# Shaping an antibody against a charged loop of O27280

An arginine, flanked by a phenylalanine and a second arginine, stands out in one loop of the target, the protein with UniProt accession O27280. Its side chain offers a positive tip for pairing and a long stem for packing.

Target sequence: MDSMNVPEVLEIKRIVEESESVKTFIFSWDFRREVRPGQFVMVWDFRDEKPMSVSLIDPVRSEIGISIRRVGEFTDRVHGLSEGDLLGIRGPYGRGFELMGRDILLVGGGIGMAPLAALADEATARGMRVDALVAARTADELLFLDRLEAAGVNISTCTDDGSCGFKGFAHERLLTLEENHDMAAVCGPEPMMFQVMRILDERDVPAQLSLERYMKCAVGICGQCCLDDTGFRVCAEGPVFWSQELSRVREFGRYRRDPAGRRVPW

Starting antibody Fv: VH: QVQLQQSGPGLVKPSQTLSLTCAISGDSVSSDSAAWNWIRQSPSRGLEWLGRTYYTSKWYDDYAVSVKSRITINPDTSKNQFSLQLNSVTPEDTAVYYCAREYPGDLYGMDVWGQGTLVTVSS VL: QSVLTQPPSASGTPGQRVTISCSGSSSNIGSYYVYWYQQLPGTAPKLLIYGNNQRPSGVPDRFSGSKSGTSASLAITGLQAEDEADYYCQSYDSSLSGYVFGGGTKLTVL

Backbone model:
Amino acid sequence: MDSMNVPEVLEIKRIVEESESVKTFIFSWDFRREVRPGQFVMVWDFRDEKPMSVSLIDPVRSEIGISIRRVGEFTDRVHGLSEGDLLGIRGPYGRGFELMGRDILLVGGGIGMAPLAALADEATARGMRVDALVAARTADELLFLDRLEAAGVNISTCTDDGSCGFKGFAHERLLTLEENHDMAAVCGPEPMMFQVMRILDERDVPAQLSLERYMKCAVGICGQCCLDDTGFRVCAEGPVFWSQELSRVREFGRYRRDPAGRRVPW
Amino acid sequence: QVQLQQSGPGLVKPSQTLSLTCAISGDSVSSDSAAWNWIRQSPSRGLEWLGRTYYTSKWYDDYAVSVKSRITINPDTSKNQFSLQLNSVTPEDTAVYYCAREYPGDLYGMDVWGQGTLVTVSS
Amino acid sequence: QSVLTQPPSASGTPGQRVTISCSGSSSNIGSYYVYWYQQLPGTAPKLLIYGNNQRPSGVPDRFSGSKSGTSASLAITGLQAEDEADYYCQSYDSSLSGYVFGGGTKLTVL
């Protein structure tokens, strides 16, 4: 099978425990196949299949990494696996982040730092200056700090409870940061991304935001990942969108839809 | 400074075996960060990838489907070179043959090429 | 027929911008990195662009690559007489399980 739409069964080469609830699963990867930061893969545990962002892209070691937060039955089963165990991977899918200019701001909340960590590696390899605002509820949930520091990224932290860095929300910390970036990349809880997008738009900083929606096919056929108002499919036209694309979407930051299509508040 | 120097006969009769050698200086044929390729070029087919050999934990070969039944690429670690053998040649195998180093881990593609060897298949 | 389709020729005058296209499919350019090679008459190809849009050391920044969907493009700005050469795109094709090249574009500097 030569199509990227068929899962390839891969051995887990290494597992990194990023926090109590987040593990990075590392696989060998043939980098003749393109992988871009912000793209996602469908992870198959031989029972179910879920979208996960790529968090490590290392062509020198021929490795990719996929960071997974334990949040339910599927992720509990995957967290129970060991090095040498097998997972199915299909993809990558979706539109990744585009880099521009010389100075980039990353704003990540929780597991949303995973695709931004991959982007940080690419940006620093290109010689860009990278500032990262890493947000979480508490200090123990701040992700990738050592990796970002080793890459030469300038890190600011914020936690809801103040246990590390600025006490408060990511958008509140952002108001206290310098405004002179060429672009921003944002990923995290959708309410956080909405508030961050508004600030960046007011500052005229071009921003790209990575969205999460329910996915079934991952190739744009079933329509389960569509956004209201525009019909954009997160799996095909996204998951990364420019802020001006999202400004036309009333749904963004205000409500979501359950699998039955009902509006549910964030 | 990595250089690739090709050698081998420029005339081969139909049905015989085409055999070329690529000597490597400034790198090792057994480098685990490189792959060693053969490519040919003709007016009728343009550039055509033939195959590669590379070492990780053991030697691996990848061959183009069009020549897979006739091609062998062999590394020689003692001489720091790699060879091309193409069996049962026809005039359609007339081309300029190149060897090339590939750095797949760094995504550099084929960054060093040999000088090229014109091989004519004729009676 | 080449798996990757390039125009057979292109031309421009010194100082102009010229683009060379490379059209493929989801089994190659749509899923795999694109490379560009420059070939001067009587010489071996030389790597010009790797990883869709990156330049090796020593390649001037007036050469750039881009990719959209199943198509790739090489752009040359500030065209110079020495840019007269053949240009080839290259990718991997999963259905052929191997590297594939475009048919080449002969660039003439008028």

All structures and binding outcomes here are computed, and none has been checked by experiment. Binder residues are marked HC (heavy chain) or LC (light chain) and numbered sequentially along each chain. Each trial modifies the best design so far, called the reference.

## The binding loops and the HC framework

Trial 1 makes HC L107V and LC S31H/Y32L. The starting design has no reliable placement on the target, so the old residues have no contacts to assign. It seems from the prediction that this variant binds as poorly as the reference. Its placement is also uncertain, and the changes are dropped.

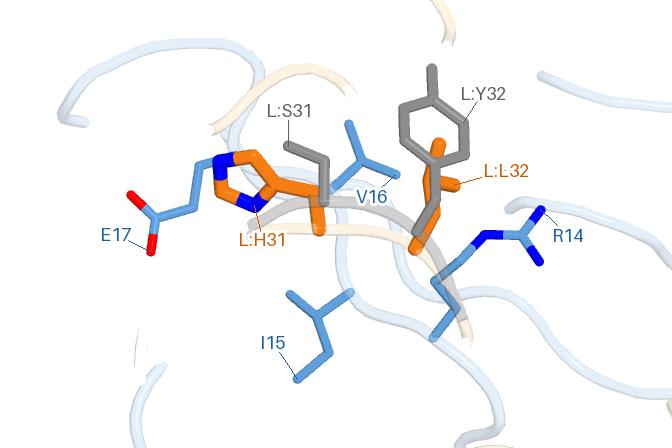
LC S31H/Y32L near target Arg14 to Glu17, with the old binder laid onto the new pose, old side chains gray, new ones orange and target residues blue. The close-ups each come from a single predicted structure, whose polar contacts are dashed; only those that persist from model to model count as bonds in the text.

Trial 2 makes HC D62E, lengthening a framework aspartate that likewise has no assignable partner. The binder bearing it is predicted to stick far better, and becomes the reference. It now has a defined pose, in which HC Glu62 forms a salt bridge with target Arg32. The extra methylene probably helps the acid reach the arginine, though one contact may not explain the whole gain.

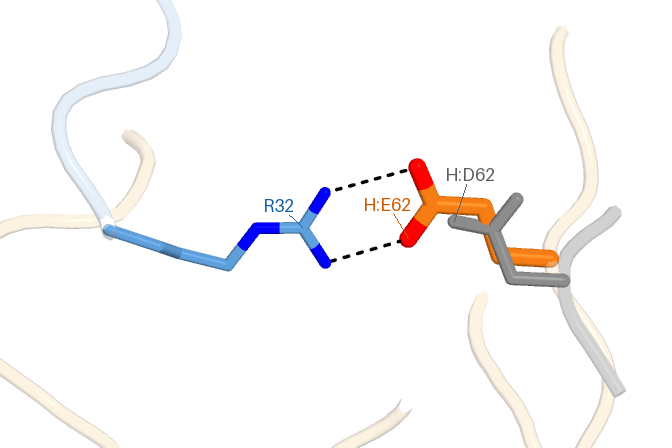
HC D62E beside target Arg32.

## The LC loops along the target backbone

Trial 3 makes LC S31D/N53W/Q54E. LC Ser31 shares a backbone hydrogen bond with target Glu34, while LC Asn53 and Gln54 only graze target Arg126. The predicted effect on binding is a decrease, so the reference stays. LC Asp31 keeps the backbone bond and pairs with target Arg33, LC Glu54 pairs with target Arg126, and LC Trp53 rests on target Arg36. However, the new acids lie near target Asp2 and Glu122, respectively, and repulsion may outweigh their salt bridges.

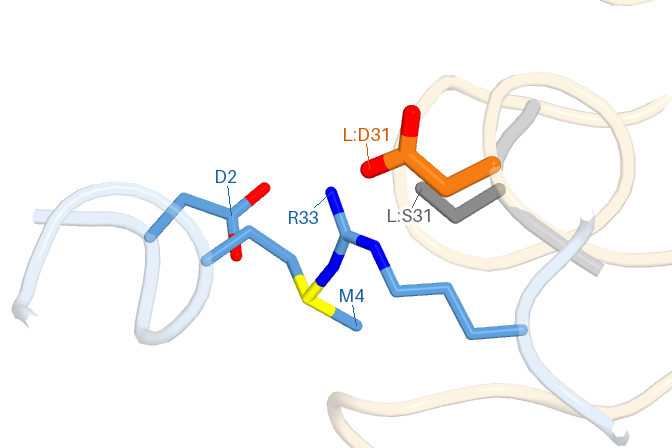
LC S31D with target Asp2, Met4 and Arg33.

Trial 4 makes LC S31F/Y32H/Y33H in CDR-L1. Next to the backbone bond of LC Ser31, LC Tyr32 lies against target Arg32 and Arg33. LC Tyr33 contacts target Phe31, Arg33 and Glu34, and hydrogen-bonds to the target backbone at Arg32 and Val35. In the model, this variant seems to bind far less strongly, and it is discarded. No dependable pose remains. The smaller histidines may fail to replace the tyrosines' packing, although the phenylalanine could also be responsible.

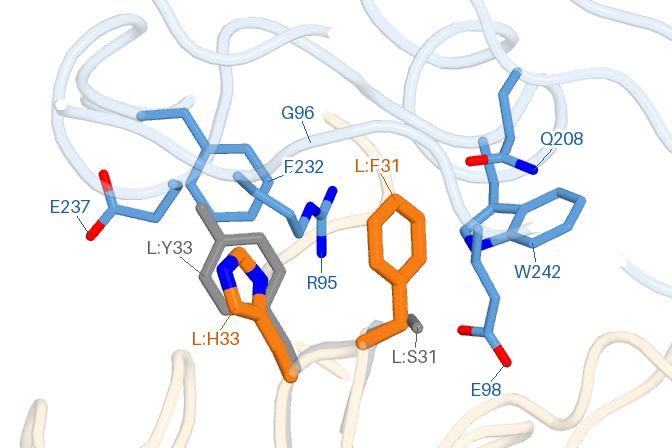
LC S31F/Y33H, with the old binder laid onto the new pose, near target residues including Arg95, Glu98, Phe232 and Trp242.

## CDR-H3 and CDR-L2 on the flanking patches

Trial 5 combines HC D61N/E62D/L107Y with LC Q54W. HC Asp61 has no lasting contact, HC Glu62 pairs with target Arg32, HC Leu107 rests on target Pro59, and LC Gln54 brushes target Arg126. This binder is predicted to stick better, and all four changes carry forward.

HC Tyr107 now spans target Phe31 and Pro59, and LC Trp54 covers target Ala125 and Arg126 in a helix. HC Tyr108 gains contact with target Pro59 and Val60, and LC Asn53 hydrogen-bonds to target Arg126. The broad aromatic rings plausibly make up for the salt bridge lost at HC 62, though no single change can take the credit.

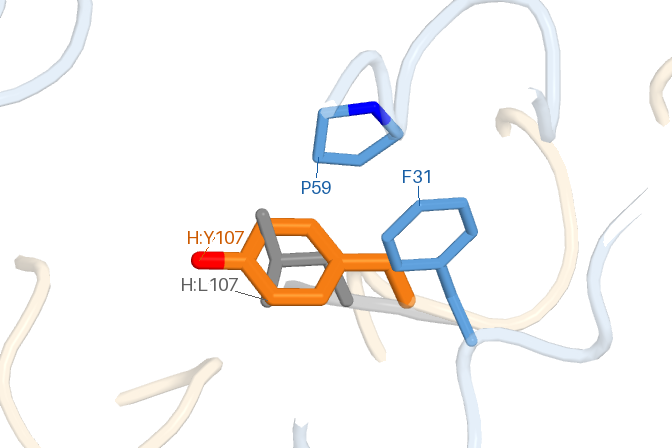
HC L107Y with target Phe31 and Pro59.

Trial 6 pairs HC G105R with LC W54Q. The glycine skims target Ser62, and the tryptophan covers target Ala125 and Arg126. Computed binding probably decreases, and the reference is kept. LC Gln54 hardly reaches target Arg126, HC Arg105 only grazes target Pro59, and HC Tyr108 loses its packing. Reduced contact at either patch could be the cause.

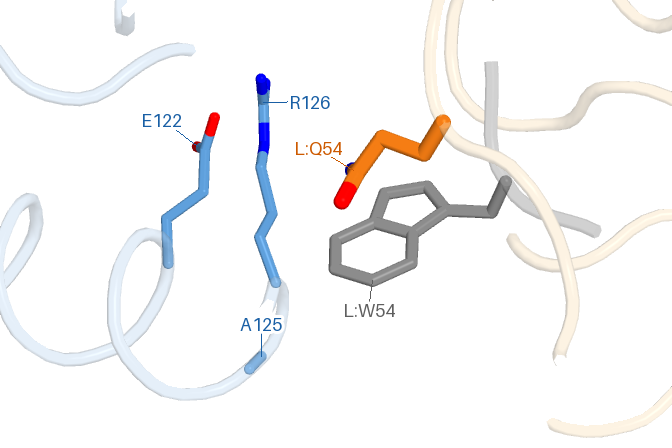
LC W54Q with target Glu122, Ala125 and Arg126.

Trial 7 makes LC S31D/N53D/W54R. The serine bonds to the backbone of target Glu34, the asparagine bonds to target Arg126, and the tryptophan lies on the helix. It seems that this variant binds about as strongly as the reference in the model, and it is not adopted. LC Asp53 gains a salt bridge with target Arg126, and LC Arg54 bonds to the backbone of target Ala125. Like charges may cancel these gains, since LC Arg54 sits near target Arg126 and LC Asp31 near target Asp2.

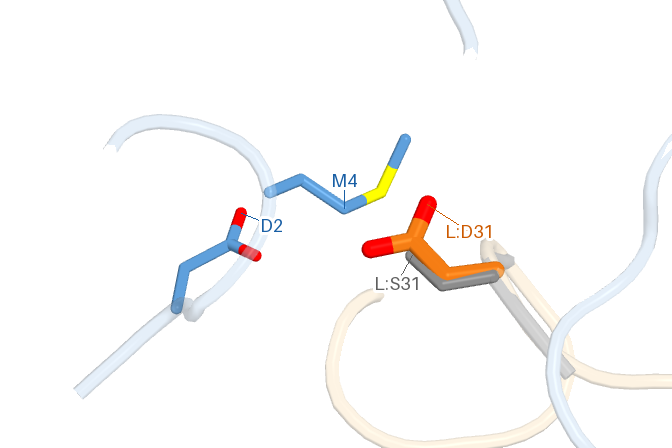
LC S31D with target Asp2 and Met4.

## CDR-L3 and the target's arginines

Trial 8 joins HC G105R to LC N53D/W54R/S94Y. HC Gly105 skims target Ser62, LC Asn53 and Trp54 engage target Arg126, and LC Ser94 has no steady partner. The binder bearing these changes is expected to stick far worse, and is set aside. It cannot be placed reliably, so contacts offer no explanation. Crowding by the bulky LC Tyr94 is one possibility.

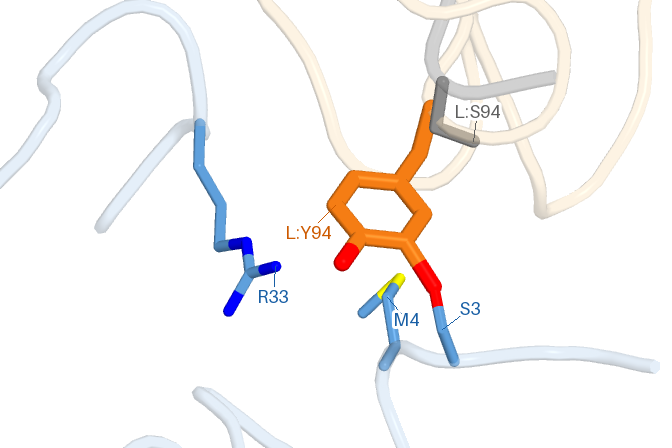
LC S94Y with target Ser3, Met4 and Arg33.

Trial 9 makes HC D62E and LC N53D/S94N. HC Asp62 just reaches target Arg32, LC Asn53 hydrogen-bonds to target Arg126, and LC Ser94 is unengaged. Predicted binding increases, and this design becomes the reference. HC Glu62 restores the salt bridge to target Arg32, LC Asp53 forms one with target Arg126, and LC Asn94 hydrogen-bonds to target Ser3. Together, these polar contacts likely outweigh the loss of packing between HC Tyr107 and target Phe31.

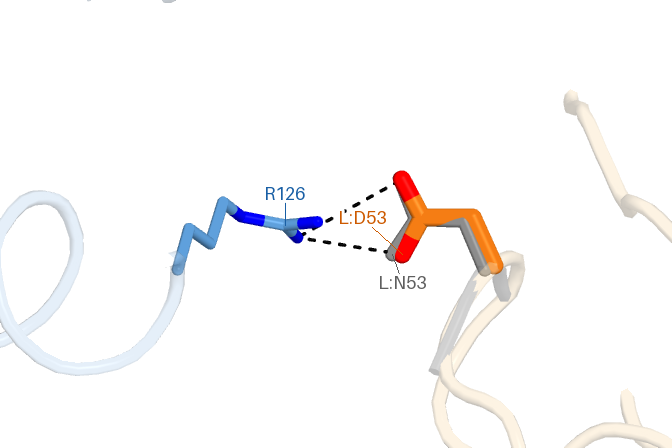
LC N53D beside target Arg126.

## The target helix and the middle of CDR-H3

Trial 10 makes HC G105R and LC G51S/W54R. HC Gly105 lightly touches target Ser62, LC Gly51 has no stable contact, and LC Trp54 covers target Ala125 and Arg126. The variant appears to bind less strongly in the prediction, so the reference stands. Neither HC Arg105 nor LC Ser51 finds a partner, and HC Tyr108 leaves target Val60. LC Arg54 puts positive charge beside target Arg126, which may help offset a new salt bridge between HC Asp106 and target Arg32.

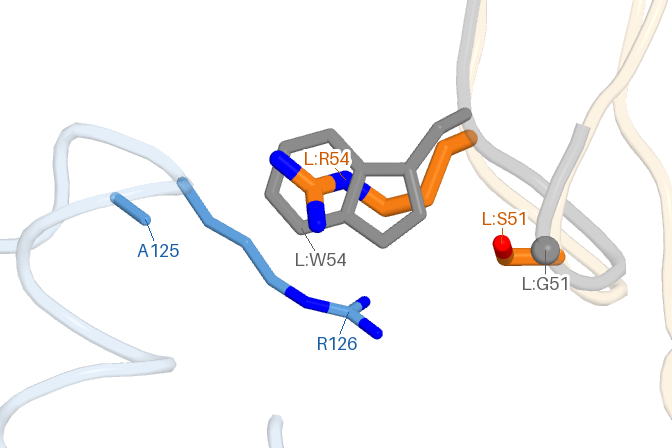
LC G51S/W54R with target Ala125 and Arg126.

Trial 11 makes HC G105R and LC W54R/Q90L. The glycine and tryptophan start from the same contacts, and LC Gln90 has no steady one. This binder is predicted to stick worse than the reference and is dropped. HC Asp106 again pairs with target Arg32, but LC Arg54 faces the like charge of target Arg126 without packing against it. Losing the ring is a plausible cost, while LC Leu90 adds no contact.

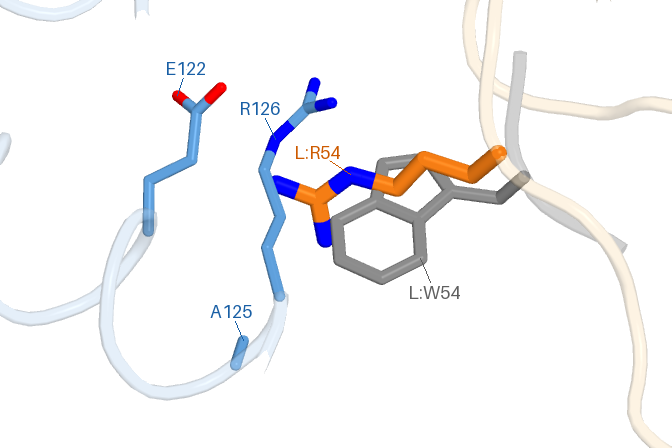
LC W54R with target Glu122, Ala125 and Arg126.

Trial 12 makes HC P104S/G105R and LC W54R. HC Pro104 has no regular partner, while the glycine borders target Ser62 and the tryptophan rests on the helix. The computed effect is a slight decrease in binding, leaving the reference in place. HC Ser104 brushes target Pro59 and Val60, and the HC Asp106 salt bridge appears again. These may partly compensate for repulsion between LC Arg54 and target Arg126.

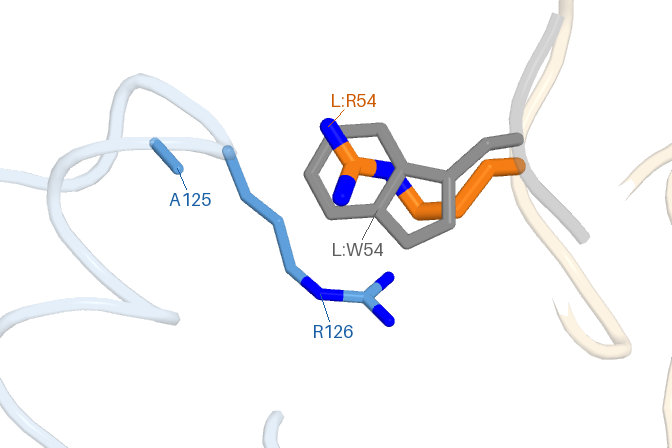
LC W54R beside target Ala125 and Arg126.

Trial 13 makes HC G105R and LC G30K/W54R, replacing the same glycine and tryptophan along with LC Gly30, which has no lasting contact. The modelled variant seems to bind about as strongly as the reference, which is retained. LC Lys30 grazes target Glu34, and HC Asp106 engages target Phe31 and Arg32, perhaps balancing the like charges at the helix.

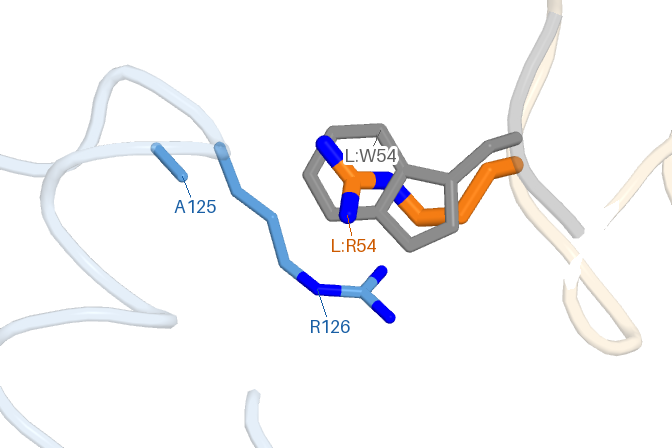
LC W54R near target Ala125 and Arg126.

Trial 14 makes HC A35G/G105R and LC W54R. HC Ala35 has no steady target contact, and the other two residues again start beside target Ser62 and the helix. This binder is expected to stick as well as the reference, and does not replace it. The HC Asp106 salt bridge and the like-charge pairing at LC Arg54 both recur. HC Gly35 finds no partner, so the contacts do not explain why this combination fares better than some similar ones.

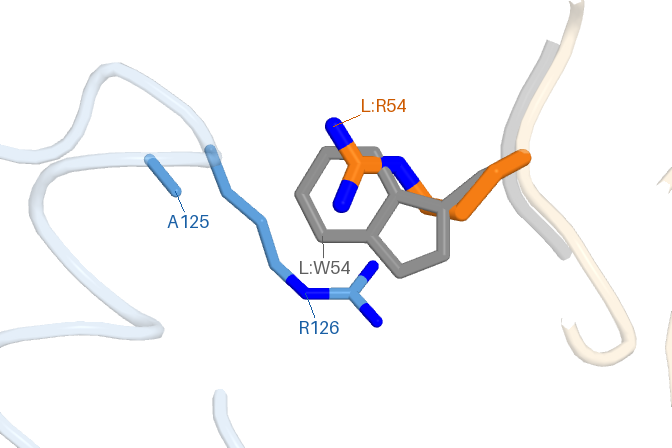
LC W54R shown with target Ala125 and Arg126.

## The whole interface

The best design comes from trial 9 and carries HC D61N/D62E/L107Y and LC N53D/Q54W/S94N. Its interface is modelled with confidence, and it is predicted to bind far better than the start.

Final sequence: VH: QVQLQQSGPGLVKPSQTLSLTCAISGDSVSSDSAAWNWIRQSPSRGLEWLGRTYYTSKWYNEYAVSVKSRITINPDTSKNQFSLQLNSVTPEDTAVYYCAREYPGDYYGMDVWGQGTLVTVSS VL: QSVLTQPPSASGTPGQRVTISCSGSSSNIGSYYVYWYQQLPGTAPKLLIYGNDWRPSGVPDRFSGSKSGTSASLAITGLQAEDEADYYCQSYDNSLSGYVFGGGTKLTVL

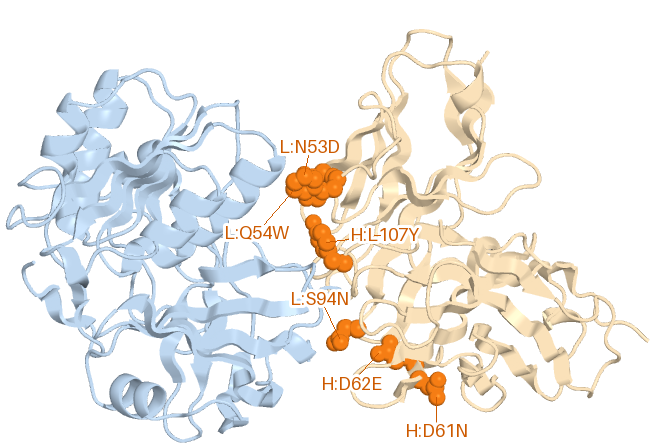
The final complex, with the target pale blue, the binder pale orange and side chains that differ from the start as orange spheres.

The predictions favor a binder that surrounds target Arg32 with a long acid, HC Glu62, and aromatic rings, LC Tyr32, Tyr92 and Tyr99. LC Ser31 and Tyr33 hold the backbone of the same loop, while LC Asn52 and Lys67 meet target Glu34. On the flanks, they favor tyrosines at HC 107 and 108 over target Pro59, an acid at LC 53 and tryptophan at LC 54 against target Arg126, and a modest polar side chain at LC 94 near target Ser3. Only HC D62E is tested alone, so the other preferences are inferred from contacts and combined changes.

The predictions argue against replacing the CDR-L1 tyrosines together, adding acids beside target Asp2 or Glu122, and possibly adding bulk at LC 94. Designs with arginine at HC 105 or LC 54 at best match their reference. A new charge appears to suit this target best where it meets an opposite charge with no like charge nearby.